Interviewer: The target is nucleoside 2-deoxyribosyltransferase from Candidatus Rokubacteria bacterium.

Target sequence: MSRVYLAGPDVFAPDHRRIFRERTEICRSLGLSPLVPADDDTTEPAAIYAANLAMLGGCDAVIADVTPFRGPHCDPGTAWEIGYAAARGTPVFAFSASPEPLAARVAAGDASARTDRSGMLIEPFGLAENLMIVQALSDRTVHRTFRDAARAAARALGAAGG

Starting nanobody, numbered sequentially along the chain: QVQLQESGGGSVQAGGSLRLSCVASGSTSSIYATDWYRQAPGKQRELVAGIFNSGTTYYGDFVKGRFTISRDNAKNTVYLQMDSLKPEDTAVYYCAAELAENGELGDLYWGHGTQVTVSS

The two are predicted to dock like this:
């Protein structure tokens, strides 16, 4: 059974247990076995890091929640995990609950802006996230839902579910 | 909407090769992924190979490097090169395309299938 690591800041949500139950059901329906970040009592950053690396090392694919988190970008920890997985040749799929392009988010709603509030140029690619994140995805797509990202992962892993 | 037409099936002896073609017509710019599936009598349909719009390819476990999927965008055609064929590869092979709209995966379209028969 193909193992999929669920990356994202969802563990910080007050309803994270419900979120992961629903995503587990979706994964099972697609023949996938989810590796979920620990619902954890661990307080040590080194232990959390080691546990997450072990799951990343043991997974067949990553499904990443790149929904903007504490700003216009996805969670930096998630971005790091995407890069780690991609460098190892592990397929990566992503979704975001936020449909607008990154440029719109950094422009604070001014779609015509060429620079952000700090005067920095805004990348002109129309992508849902930074180009390094999007190009690292196996299908170069940020899906709108977890289900669609999981379907893409199942397809890529040849999992039954059809 | 999309129409898919498979060709290239037929009979071959074990160890032989075949090349299947899937030609797409209609709203082909909306295609997110194109897959080959197969179904032998009495068996479930199973993924053989696929290709995302990005060009990234994937294969079912049983393929083990014997099959290669490729795409010619100018001809709106996806190919399945099947080498080192075995009698257990005997099946109807289907092309399927999944479309995407506004970042959401949507309709799945199927071809009519092409028979592949591998004899000992």
């Amino acid at each position: 059974m193909s193992r999929v690591y669920l990356a994202g800041p969802d563990v910080f949500a007050p309803d994270h247990r419900r979120i992961f139950r629903e995503r587990t059901e979706i994964c099972r329906s697609l023949g996938l076995s989810p590796l979920v970040p620990a619902d954890d009592d661990t307080t040590e950053p080194a232990a959390i890091y080691a546990a997450n690396l072990a799951m990343l090392g043991g997974c067949d694919a990553v499904i990443a929640d790149v929904t903007p988190f504490r700003g216009p970008h996805c969670d930096p920890g998630t971005a790091w995990e995407i890069g780690y997985a991609a460098a190892r040749g592990t397929p990566v799929f992503a979704f975001s609950a936020s449909p607008e392009p990154l440029a719109a988010r950094v422009a604070a709603g001014d779609a015509s802006a060429r620079t952000d509030r700090s005067g920095m140029l805004i990348e002109p690619f129309g992508l849902a996230e930074n180009l390094m994140i999007v190009q690292a995805l196996s299908d170069r797509t940020v899906h709108r839902t977890f289900r669609d990202a999981a379907r893409a992962a199942a397809r890529a892993l040849g999992a039954a579910g059809g | 909407q999309v129409q898919l037409q498979e060709s290239g099936g037929g009979s071959v002896q074990a160890g032989g090769s075949l090349r299947l073609s899937c030609v797409a017509s209609g709203s082909t710019s909306s295609i997110y992924a194109t897959d080959w599936y197969r179904q032998a009598p009495g068996k479930q349909r199973e993924l053989v190979a696929g290709i995302f719009n990005s060009g990234t390819t994937y294969y079912g476990d049983f393929v083990k490097g014997r099959f290669t999927i490729s795409r010619d965008n100018a001809k709106n055609t996806v190919y399945l090169q099947m080498d080192s064929l075995k009698p257990e590869d005997t099946a109807v092979y289907y092309c399927a395309a999944e479309l995407a709209e506004n970042g959401e995966l949507g309709d799945l379209y199927w071809g009519h299938g092409t028979q592949v028969t591998v004899s000992s």

Designer: All the structures and binding effects here are computed predictions, not laboratory measurements.

Interviewer: What happens with the first candidate, Y32H+G103H+L105N?

Designer: Predicted binding is far weaker. In the parent, Y32 in CDR1 hydrogen-bonds to the target's D139 and lies against H143. In CDR3, G103 grazes the target, while L105 rests on its H143 and D148. The candidate has no reliable pose, so its contacts are unknown. Shortening the tyrosine or making the leucine polar could be costly, but the three mutations can't be separated.

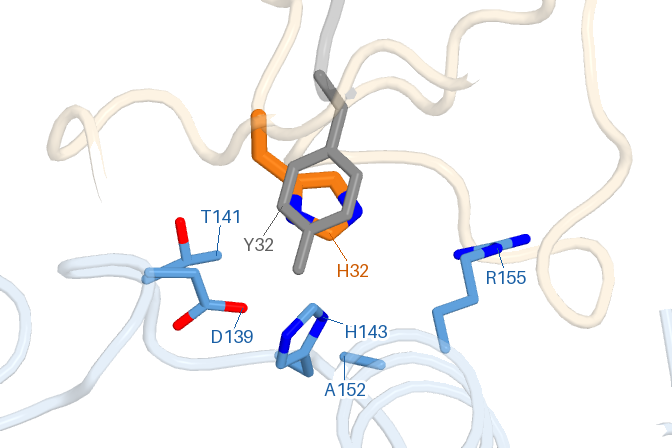
Y32H near the target's D139 and H143, with the old side chain gray, the new one orange and target residues blue. Each close-up shows one of several predicted models, with close polar atoms joined by dashes; only those that persist from model to model count as bonds in the text.

Interviewer: How about D35Y+S54Y+E98Q?

Designer: It ranks far lower. The binder's D35 forms a salt bridge with the target's R155, and E98 in CDR3 bridges to both R151 and R155, on the same helix. S54 in CDR2 hydrogen-bonds to the target loop at S138 and R140. This candidate removes both charges and puts a large ring where a small residue sat. The model can't place it with confidence, and any of the three might be responsible.

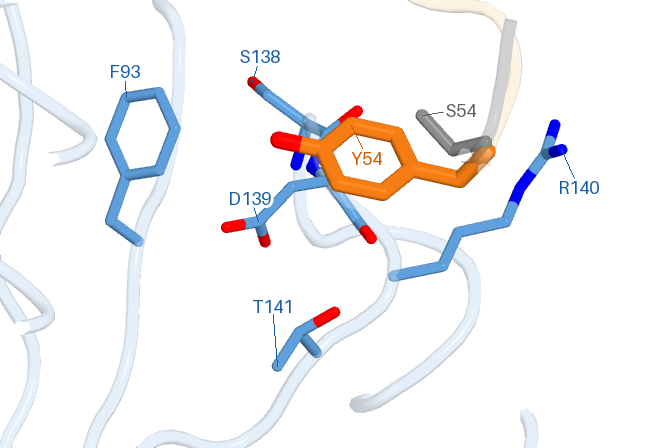
S54Y, overlaid on the parent's pose, beside the target's S138, D139 and R140.

Interviewer: And Y58F alone?

Designer: That is computed to be strongly unfavorable. Y58 in CDR2 leans against the target's R155 and A156. Phenylalanine keeps the ring and drops only the hydroxyl, yet no dependable pose emerges. That hydroxyl has no evident hydrogen bond to the target, so the contacts don't explain the loss.

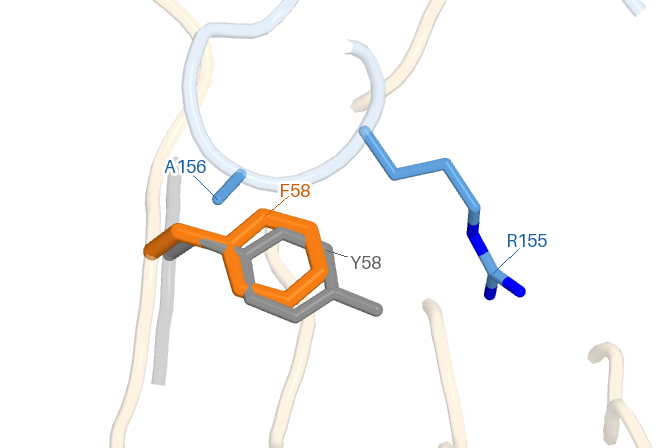
Y58F next to the target's R155 and A156.

Interviewer: What does S54T do?

Designer: It is inferior by the score. The parent's S54 sits against the target's D139 and R140 and hydrogen-bonds to the backbone of S138. Threonine retains a hydroxyl but adds a methyl branch. The resulting pose is uncertain, so I can only infer that there is little spare room beside this loop.

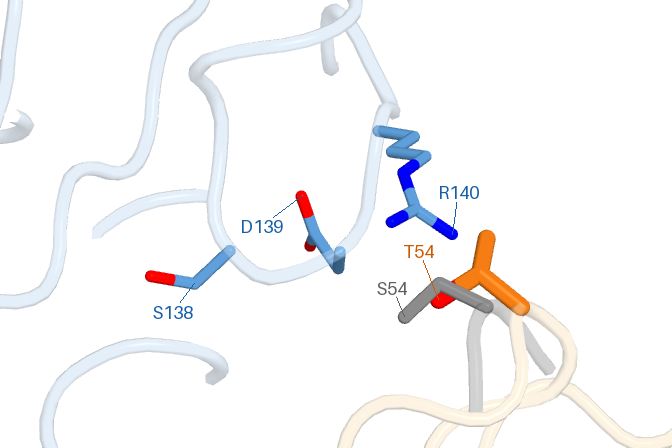
S54T alongside the target's S138, D139 and R140.

Interviewer: Suppose the mutation is Y32S.

Designer: Predicted binding becomes much weaker, and the model settles on no clear pose. Both residues have a hydroxyl, but tyrosine holds it at the far end of a ring. Serine probably can't reach the target's D139, and it has no flat face to offer H143.

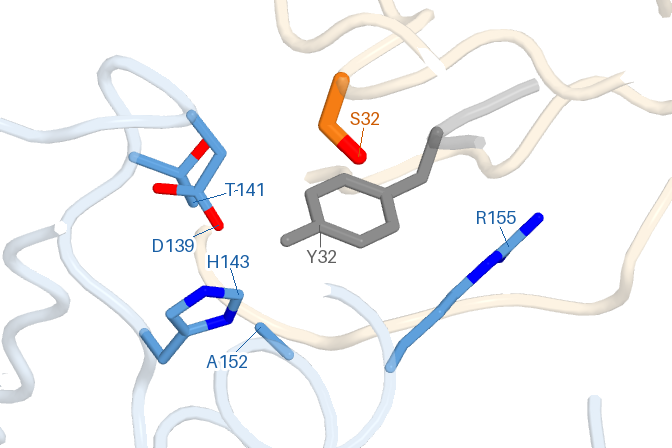
Y32S with the target's D139, T141 and H143 nearby.

Interviewer: What about E98M?

Designer: Predicted binding is stronger, and this becomes the parent. The glutamate's salt bridges to the target's R151 and R155 disappear, while methionine keeps the contact with R155. The binder's A33 loses touch with R155, but the backbones of L105 and G106 gain hydrogen bonds to R151.

Interviewer: Why would giving up salt bridges help?

Designer: Arginine has a hydrocarbon stem as well as a charged tip, and methionine suits the stem. Exposed salt bridges also compete with water, so they can be worth less than they look. My inference is that R151 is freed to engage the CDR3 backbone, while the binder's D35 still balances the charge of R155.

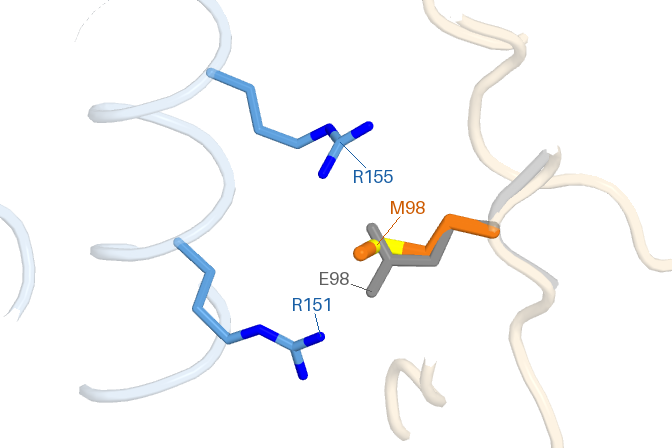
E98M beside the target's R151 and R155.

Interviewer: On that parent, how does F52W+A96S+A100E fare?

Designer: It ranks higher, and all three mutations are carried forward. In CDR2, W52 keeps the phenylalanine's contacts with the target's F93, D139 and A156, and its larger ring also reaches S138. In CDR3, A96 had no lasting contact, whereas S96 hydrogen-bonds to the target's R155. E100 only brushes the target's T141, which the alanine didn't steadily engage.

The binder's D35 also closes in on R155, and framework residue L47 meets the target's G158. In exchange, Y32 loses a hydrogen bond to H143, and S54 lets go of S138 and D139. Both W52 and S96 look useful, but this candidate alone can't apportion the credit.

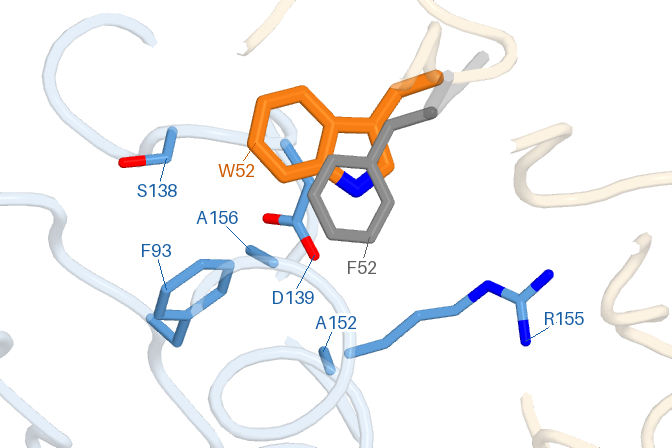
F52W among the target's F93, S138, D139 and A156.

Interviewer: What if S96A puts the alanine back?

Designer: The reversal is computed to be unfavorable. The hydrogen bonds from position 96 to the target's R155 vanish, and the binder's D35 no longer nestles against that arginine. This isolates a contribution from the serine, whose small polar side chain probably helps hold R155 in place. The parent keeps S96.

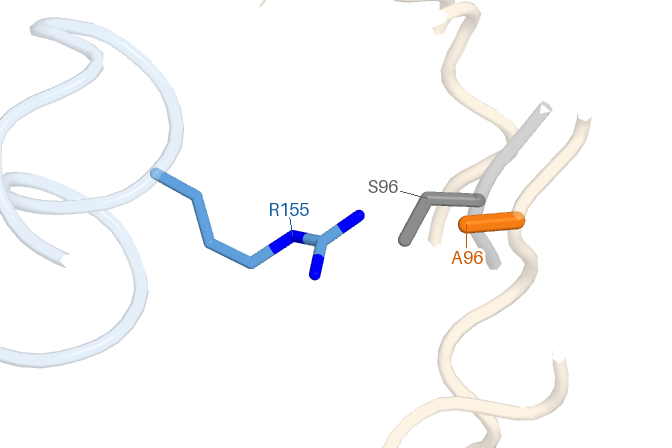
S96A near the target's R155.

Interviewer: Where does Y32L land?

Designer: It ranks far below the parent, where Y32 touches the target's D139, H143 and A152 and hydrogen-bonds to D139. Leucine offers nonpolar bulk, but neither a flat ring nor a hydrogen-bond donor on its side chain. No trustworthy pose results, which suggests that bulk alone isn't enough here.

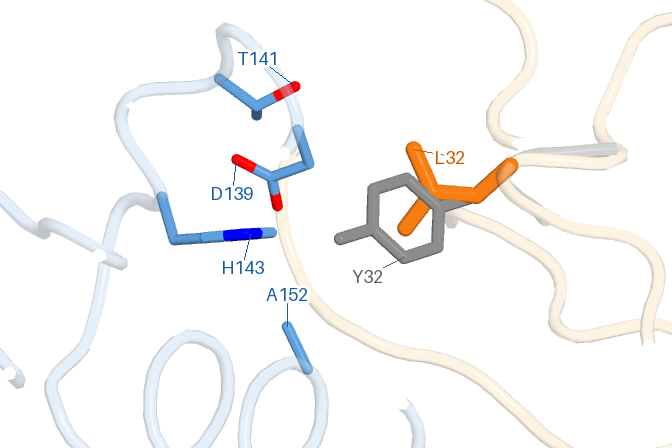
Y32L, overlaid on the parent's pose, near the target's D139, H143 and A152.

Interviewer: And W52E?

Designer: By the score it is far inferior, with no convincing placement on the target. W52 spans the target's strand residue F93, loop residues S138 and D139, and helix residue A156. Glutamate would give up that broad surface and bring a negative charge near D139. Both effects plausibly hurt at a spot that accepts phenylalanine and tryptophan.

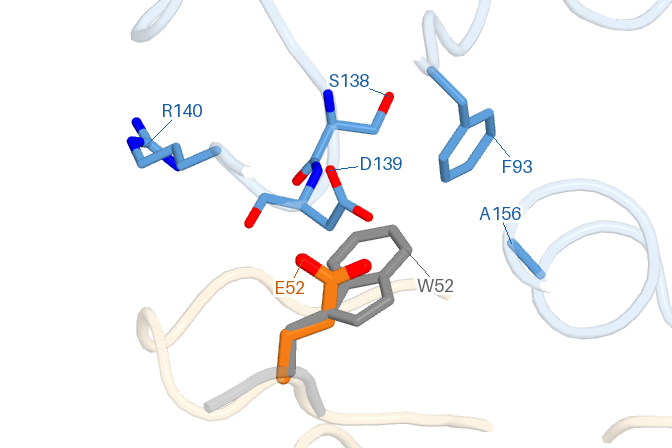
W52E, overlaid on the parent's pose, near the target's F93, D139 and A156.

Interviewer: What comes of S96A+E104V+L108P?

Designer: Predicted binding is far weaker, and the pose is unresolved. S96A is already unfavorable alone. Further along CDR3, the parent's E104 only skims the target's D148, and L108 rests against the target's G162. Proline restricts the backbone and might reshape the loop, but its effect can't be told apart from the valine's.

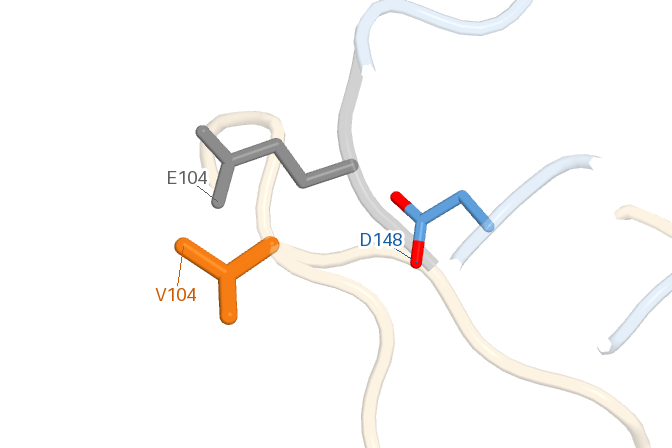
E104V, overlaid on the parent's pose, beside the target's D148.

Interviewer: How does Y32N+G106P+L108Y compare?

Designer: It ranks much lower, and the model finds no firm arrangement. Asparagine is polar but lacks the ring and reach of Y32. The binder's G106 makes a backbone hydrogen bond to the target's R151, which a rigid proline could disturb. Tyrosine also enlarges the residue that meets the target's G162. These are possible causes, and none is isolated.

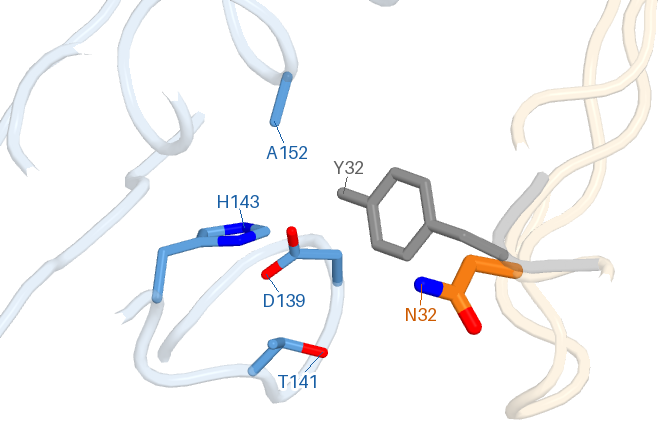
Y32N, overlaid on the parent's pose, near the target's D139, H143 and A152.

Interviewer: Take S96A+M98E+G103N.

Designer: The combination is computed to be highly unfavorable. E98 restores the salt bridges to the target's R151 and R155, but A96 makes only glancing contact with R155 where serine hydrogen-bonded. N103 skims the target's V142, H143, R144 and D148, adding little to the glycine's faint contact. Two separately supported gains are undone, which probably explains much of the drop despite the salt bridges.

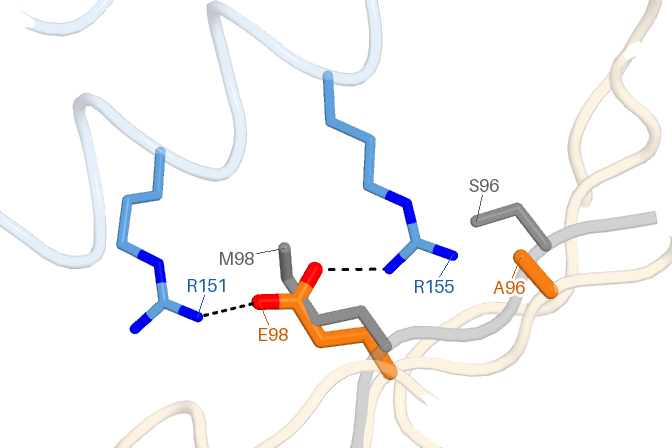
M98E and S96A by the target's R151 and R155.

Interviewer: What about A97M+M98Q+G106E, all in CDR3?

Designer: It is much inferior by the score, although most contacts survive. M97 grazes the target's R155 just as alanine did, Q98 still lies along it, and E106 keeps the backbone hydrogen bond to R151. The binder's D107 even gains a salt bridge to R151, but S96 loses its side-chain hydrogen bond to R155. That loss and the more polar residue at 98 may both matter, though the contacts only partly explain so large a fall.

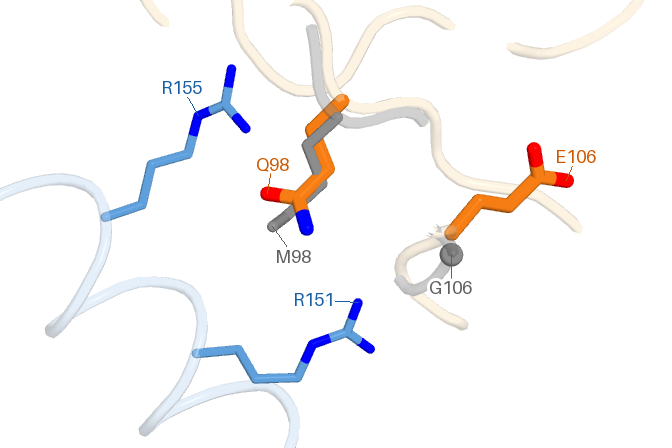
M98Q and G106E near the target's R151 and R155.

Interviewer: And Y58W+M98R+G103N?

Designer: Predicted binding is far weaker, with no credible pose. Arginine at 98 would put a positive charge beside the target's R151 and R155, so repulsion is a reasonable suspect. But tryptophan also enlarges the ring that meets the target's A156, and asparagine replaces a flexible glycine in CDR3, so the cause stays open.

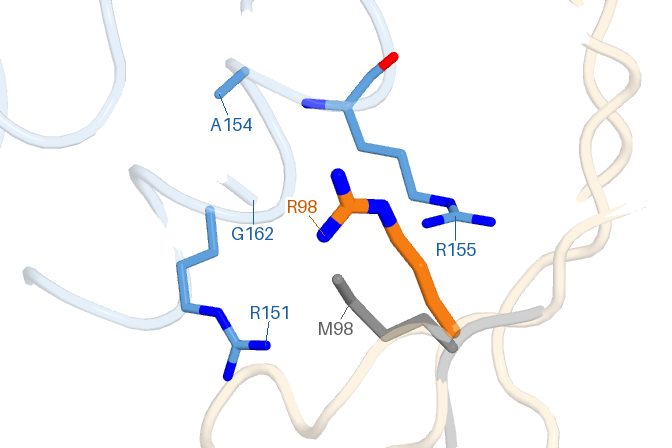
M98R, overlaid on the parent's pose, near the target's R151 and R155.

Interviewer: How does Y32S do on the present parent?

Designer: It ranks far lower here too, and again can't be placed reliably. The gains in CDR2 and CDR3 apparently don't make up for losing the tyrosine's hydrogen bond to the target's D139 and its contacts with H143 and A152.

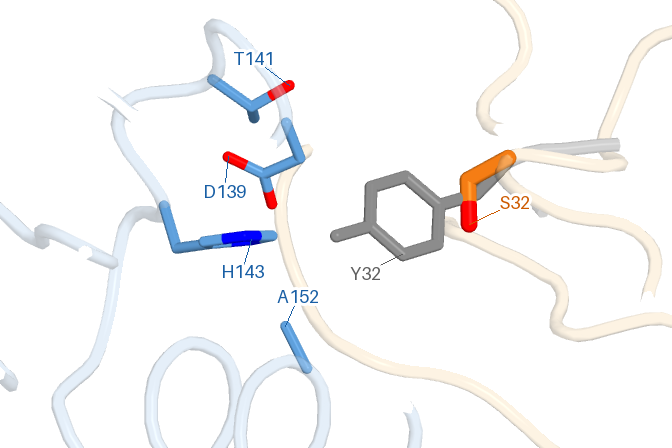
Y32S, overlaid on the parent's pose, near the target's D139, H143 and A152.

Interviewer: What happens with T56V+Y58F+G106S?

Designer: That is computed to be very unfavorable. T56 in CDR2 hydrogen-bonds to the backbone of the target's S138. Valine has a similar shape but no hydroxyl, and it touches R140 instead. F58 keeps the contact with the target's A156, and S106 keeps the backbone bond to R151. The binder's Y32 gains contact with the target's T141, while S96 loses its side-chain bond to R155. The missing hydrogen bonds may contribute, but Y58F alone was already very costly in the starting design.

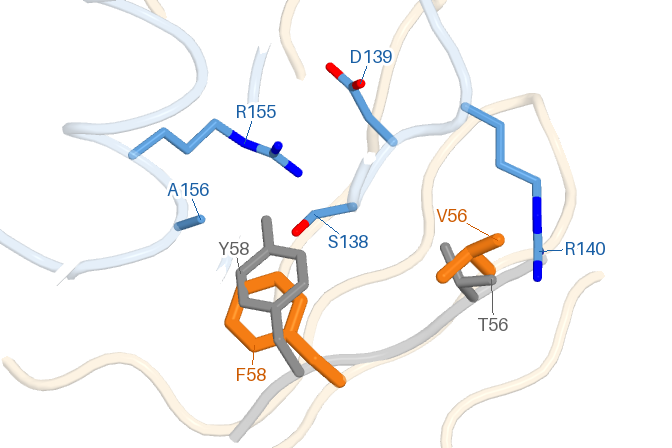
T56V and Y58F beside the target's S138, R140, R155 and A156.

Interviewer: Which design comes out best overall?

Designer: The one carrying F52W+A96S+M98 in place of the starting E98, together with A100E. Its predicted binding is far stronger than the starting design's, and its modelled interface is moderately confident.

Its sequence: QVQLQESGGGSVQAGGSLRLSCVASGSTSSIYATDWYRQAPGKQRELVAGIWNSGTTYYGDFVKGRFTISRDNAKNTVYLQMDSLKPEDTAVYYCSAMLEENGELGDLYWGHGTQVTVSS

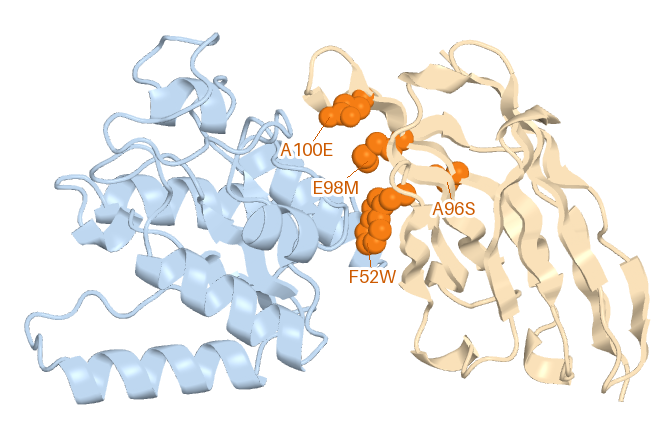
The final complex, with the target pale blue, the binder pale orange and side chains that differ from the start as orange spheres.

Interviewer: So what does this target want from a binder?

Designer: The predictions favor surrounding the target's R155 with three kinds of side chain: acidic D35, small polar S96 and nonpolar M98. The last two are each supported by a single mutation. The target's R151, D148 and R144 are met by the CDR3 backbone at binder positions 102, 105 and 106.

Toward the target loop from S138 to H143, they favor tyrosine at binder position 32, a large aromatic at 52 and a small serine at 54. Y58 is worth keeping, though the reason is unclear, and T56 supplies a hydrogen bond to S138.

They disfavor replacing Y32, putting an acid at 52 or adding a branch at 54. Positive charge at 98 and prolines in CDR3 also look risky, though they appear only in combinations. And extra salt bridges to the target's arginines are no guarantee of stronger predicted binding.